Substitutions in a minibinder against a bacterial DUF86 domain-containing protein

The target is a bacterial DUF86 domain-containing protein: MFDISSTDRATEFFIFDIYIAVLKIKHTASKFNSTQELFHSYTDWDSVIREFEIIGKANKYLPRDNLFEKDKTKVVDFRNYITHAYFGIDPDRVWNIINNNLDEILDSVIKLIENIDSDLKHELIDSFIEDNKYLDFVVKELEKLKR

The starting design is this 74-residue minibinder: GPKTPPELIEEFARDVKSPSLDPSKRLLREFAEENPGEIDEEWFEKLRRRLRAHGFSKPKTDVIIDALKLVLAQ

Every structure described here, and every gain, loss or lack of change in binding, is a computational estimate rather than a measurement.

The first variant is E41→A, in the binder's third helix, where the glutamate lies against target F2 and hydrogen-bonds to the backbone of target D3. This substitution greatly decreases the binder's predicted affinity. The variant cannot be placed on the target reliably, so there are no new contacts to inspect. Alanine can't make that hydrogen bond and offers less surface, which probably loosens the hold on the target's N-terminus. The starting design stays.

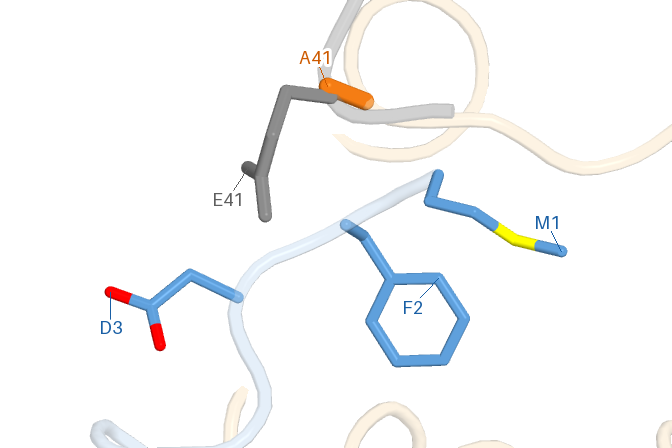
E41→A near target M1, F2 and D3, with the variant laid onto the earlier design's pose, the old side chain gray, the new one orange and target residues blue. Dashes in these pictures mark polar contacts in a single prediction; the text goes by what most predictions agree on, which may be fewer bonds.

Next is L72→D, in the binder's fourth helix, where the leucine also rests against target F2. If I had to sum up the prediction in a word, it'd be worse. No dependable binding arrangement emerges for this variant. A likely reason is that a short, charged side chain prefers water and makes a poor partner for a phenyl ring. L72 is kept.

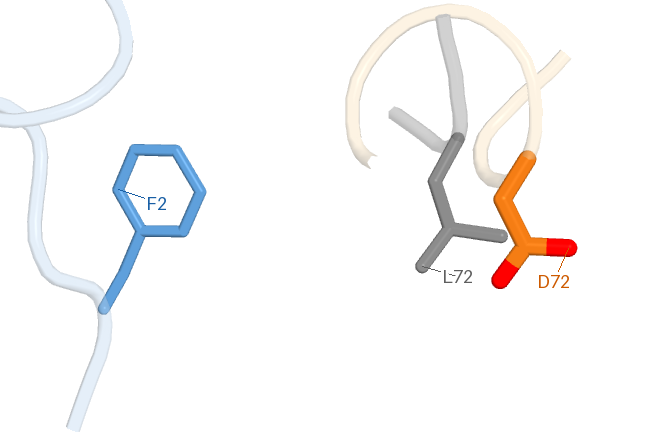
L72→D shown with target F2.

S18→A changes a binder loop serine that hydrogen-bonds to target D17. Assessed for binding to the target, the variant is predicted to bind far less strongly than the starting design. Its position on the target is uncertain, but the chemistry is easy to read. Alanine is serine without the hydroxyl, so the result suggests that the bond to the target's carboxylate helps anchor this loop. The serine stays.

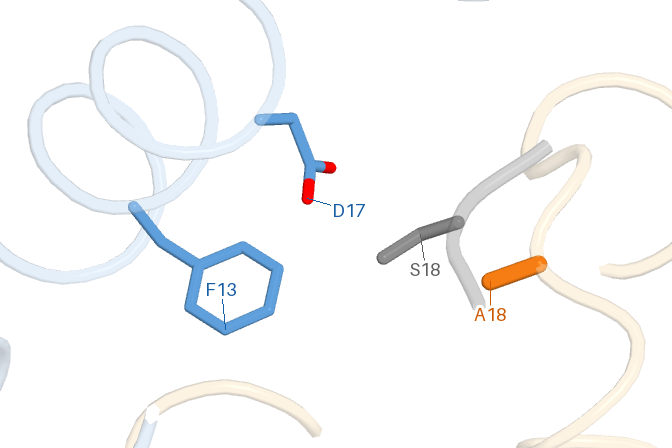
S18→A beside target F13 and D17, with the variant laid onto the earlier design's pose.

K69→L replaces a lysine in the binder's fourth helix that contacts target F2 and hydrogen-bonds to the backbone of target D3. My note on this one is that it makes the binder bind better in the prediction. The leucine itself only grazes target T7. Elsewhere, binder D15 gains a hydrogen bond and packing with target Y61, and binder K60 meets target F13, while binder L72 loses touch with target F2. The benefit may come from a small resettling of the whole binder, or from leucine's liking for helices, more than from any direct contact. This variant becomes the best design so far.

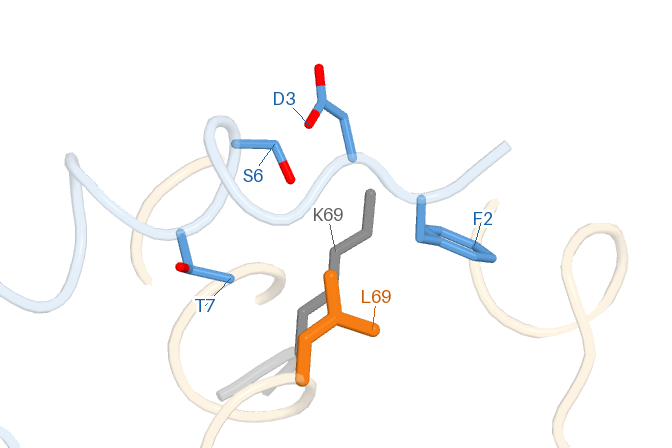
K69→L with target F2, D3, S6 and T7.

On that background comes K17→R. This binder loop lysine lies along target I54 and K57, with its positive charge close to that of target R50. The computed verdict is that the substitution strongly destabilizes binding. Arginine keeps only the contact with target K57, and binder K60 comes away from target F13. My reading is that a bulkier cation is hard to accommodate beside a patch that is already positive. The substitution is dropped.

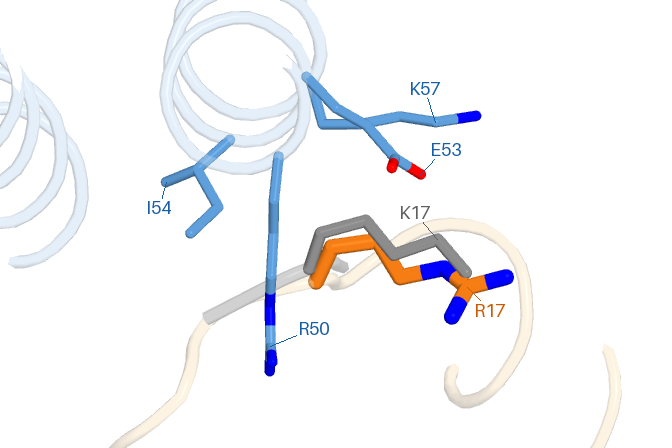
K17→R among target R50, E53, I54 and K57.

P59→F sits in the binder's fourth helix, where the proline touches just target E123. The change increases predicted affinity by a large margin. The phenyl ring reaches target R9, F13, L120, E123, L124 and S127, and binder D66 gains packing and a salt bridge with target R9. The ring appears to fill a partly hydrophobic hollow between target helices that proline is too small to occupy. Polar residues can help line such a site, since the stems of arginine and glutamate are hydrocarbon. The best design so far now carries both L69 and F59.

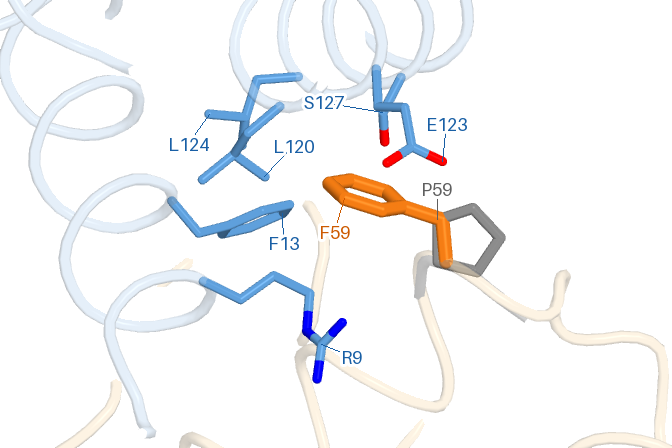
P59→F with target R9, F13, L120, E123, L124 and S127.

A turn further along the same helix, D62→S replaces an aspartate that sits against target R9 and forms a salt bridge with it. In a word, the prediction is worse, and by a lot. The variant has no trustworthy placement on the target. Serine is shorter and uncharged, so the arginine presumably loses a partner that nearby binder D66 cannot replace alone. D62 stays.

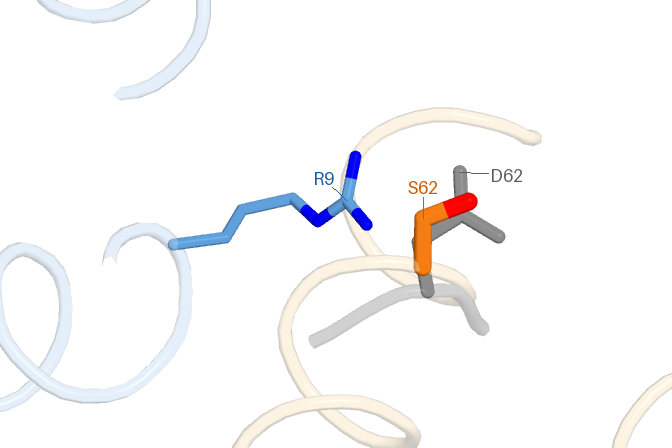
D62→S next to target R9, with the variant laid onto the earlier design's pose.

R26→P is in the binder's second helix, at an arginine with no consistent contact to the target. This variant is expected to bind about as strongly as the best design so far. The proline does not engage the target either. Proline often disrupts helices, so I wouldn't take this as proof that the fold is unaffected, but the result fits a position outside the interface. It is not carried forward.

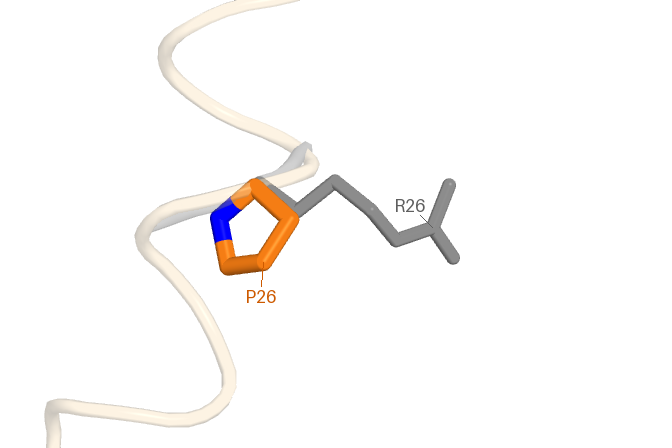
R26→P, with no target residue close enough to be drawn.

L70→Q changes a leucine in the binder's fourth helix that nestles against target T7 and Y61. Mark this substitution as making the binder bind far worse in the model. Glutamine finds no lasting contact, and binder D62, V63 and D66 all lose their packing against target R9. That suggests the hydrophobic leucine helps seat the whole helix, a job that a polar side chain of similar size does poorly. The leucine is kept.

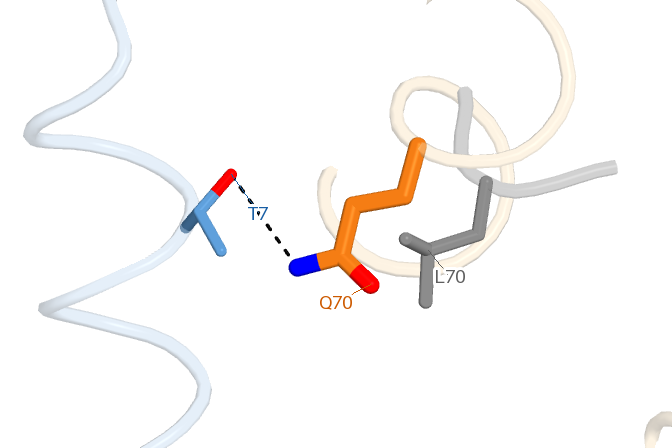
L70→Q near target T7, with the old binder laid onto the new pose.

K60→H, also in the fourth helix, replaces the binder lysine that forms a salt bridge with target D131. The verdict from the prediction is strongly destabilizing for binding. Histidine hydrogen-bonds to target S127 and D131, while neighboring binder F59 loses contact with target L120. Histidine is shorter and mostly neutral, so its hydrogen bonds probably fail to make up for the charge pair, and it may also shift the phenyl ring in its hollow. K60 stays.

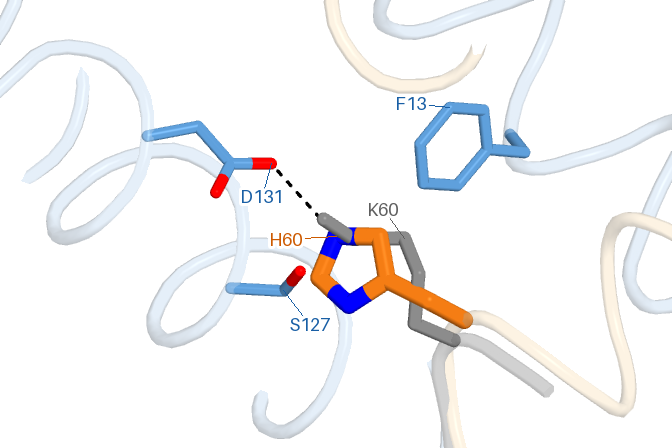
K60→H with target F13, S127 and D131.

V63→S alters a valine on the same binder helix that is in contact with target R9 and F13. The change sharply decreases modeled affinity. Serine still touches target F13 but no longer R9, and binder D66 also loses its packing on that arginine, although binder L70 picks up target A10. Valine's branched hydrocarbon likely fills this space in a way that a small polar group cannot. The valine is retained.

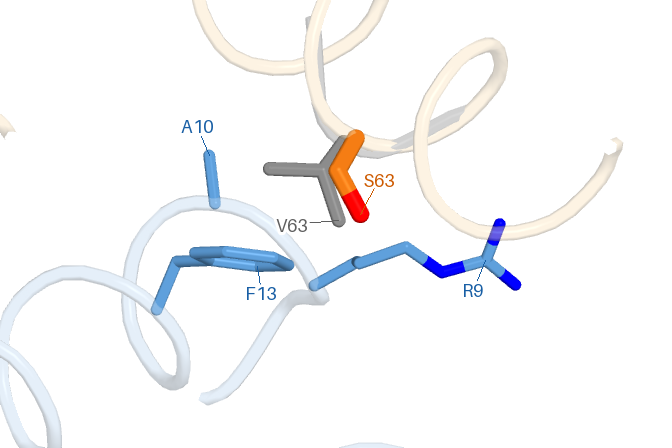
V63→S beside target R9, A10 and F13.

P19→L is in the binder's second helix, where the proline rests on target I54. Summed up briefly, the prediction is much worse. Despite being larger, leucine makes no persistent contact with the target, and binder D66 again loses its packing against target R9. Proline's compact ring and restricted backbone may be what present this stretch, including binder S18 next door, to the target. P19 stays.

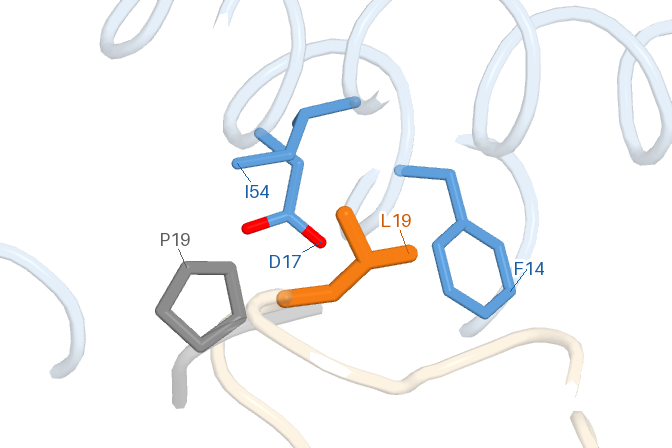
P19→L with target F14, D17 and I54.

V71→I modifies a valine in the binder's fourth helix that touches target Y61. When binding is computed, the variant holds on about as strongly as the best design so far. Isoleucine touches the same tyrosine, while binder V63 loses its contact with target R9. Either branched hydrophobe seems to serve, with no evident use for the extra carbon. The design keeps V71.

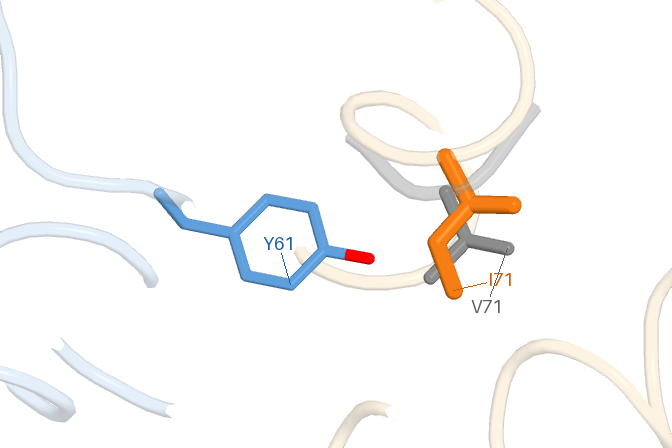
V71→I alongside target Y61.

S20→I replaces a serine in the binder's second helix that lies against target F13 and hydrogen-bonds to target D131. The annotation here is that predicted binding is essentially no different. Isoleucine gives up the hydrogen bond but contacts target F13, F128 and D131, and binder E41 gains a hydrogen bond to the backbone of target M1. Added packing plausibly offsets the lost polar interaction. The substitution is not adopted.

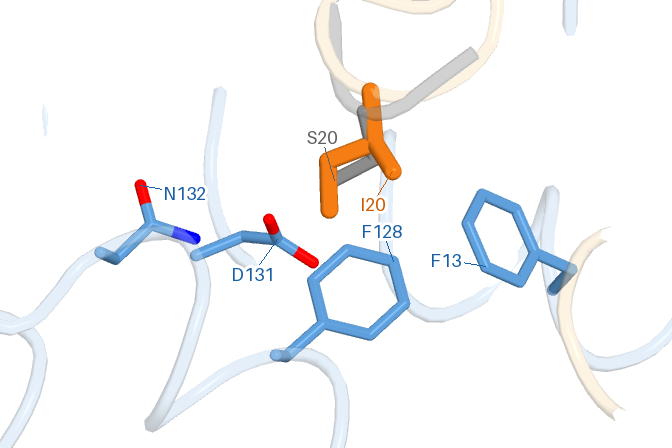
S20→I among target F13, F128, D131 and N132.

K17→G returns to the binder loop lysine, which in the best design so far leans on target K57. The computed verdict is stabilizing for binding. Glycine only brushes target R50, I54 and K57, while neighboring binder V16 gains a contact with target Y61. Taken with the arginine variant, this suggests that a long positive side chain is a liability near target R50 and K57. Glycine removes the charge and bulk and also frees the backbone, and these variants can't tell us which matters most. G17 joins the best design so far.

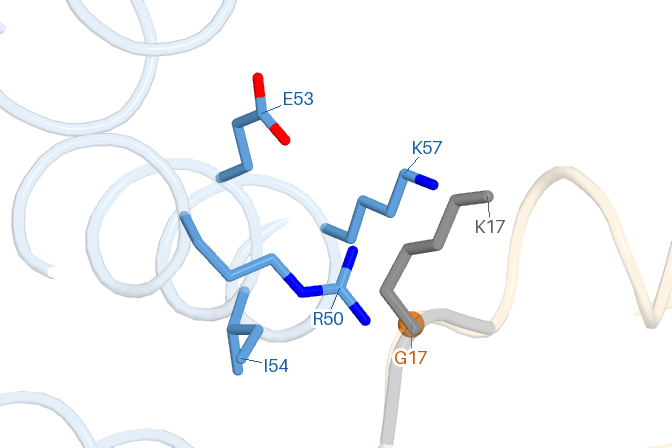
K17→G among target R50, E53, I54 and K57.

F44→Y adds a hydroxyl to a ring in the binder's third helix that sits against target F2. My one-word summary of the prediction would be neutral. The tyrosine has no regular contact with the target, and the contacts don't explain why that loss costs so little. F44 is kept.

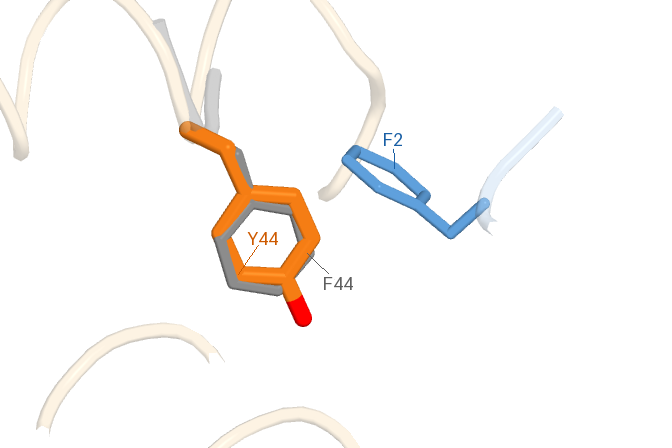
F44→Y shown with target F2.

I39→V trims a binder loop residue that makes no sustained contact with the target. The variant is predicted to bind about as strongly as the best design so far. Valine stays clear of the target too, and a conservative change away from the interface probably leaves the binding surface much as it is. I39 stays.

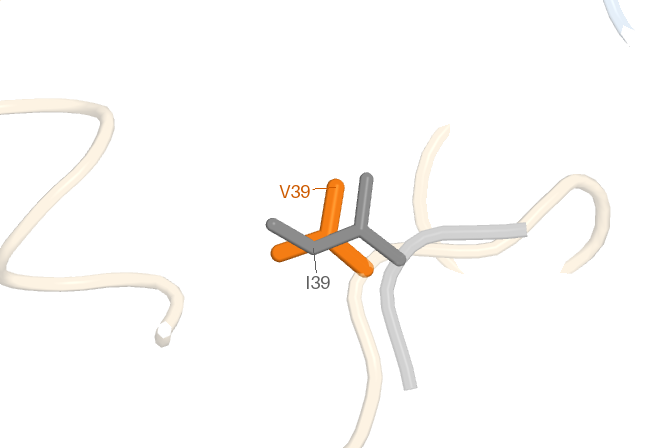
I39→V, with no target residue near enough to be drawn.

The best design overall carries K17→G, P59→F and K69→L. It is predicted to bind far better than the starting design, and its interface is modeled with confidence. Its sequence is: GPKTPPELIEEFARDVGSPSLDPSKRLLREFAEENPGEIDEEWFEKLRRRLRAHGFSKFKTDVIIDALLLVLAQ

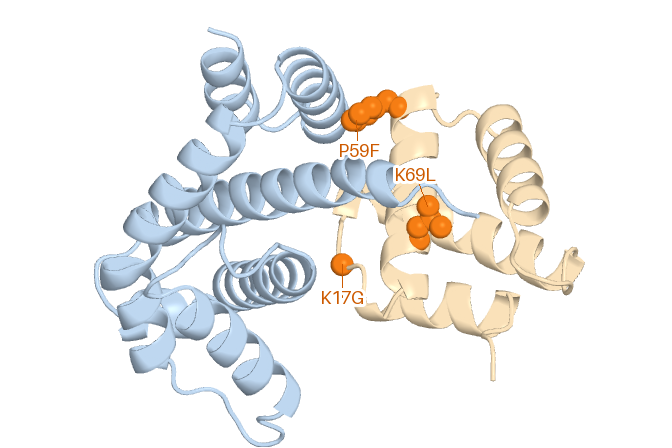
The whole final complex, with the target pale blue, the binder pale orange and the side chains that differ from the start as orange spheres.

For this target, the predictions favor a binder helix laid across target R9 and F13, with nonpolar side chains flanked by matching charges. An aromatic ring at binder position 59, reaching toward target L120 and L124, gives the largest predicted gain. Binder V63 and L70 supply hydrophobic packing along that helix, while an acid at 62 faces target R9 and a lysine at 60 pairs with target D131. Binder D66 also pairs with target R9, though no variant tests it.

In the neighboring stretch of the binder, the predictions favor glycine at 17, a serine hydroxyl at 18 for target D17, and proline at 19 against target I54. Toward the target's N-terminus, they prefer leucine to lysine at binder position 69, which meets target F2 in the final model. Binder E41 and L72 look worth keeping too, although both are tested only in the starting design and neither is a steady contact in the final one.

The predictions count against polar replacements at binder positions 63, 70 and 72, against giving up the charges at 60 and 62, and against arginine beside the target's basic R50 and K57. Binder positions 20, 26, 39, 44 and 71 each tolerate the one substitution tried, without a clear benefit. Extra bulk is favored where the target seems to have a hollow to receive it, as it does opposite binder position 59.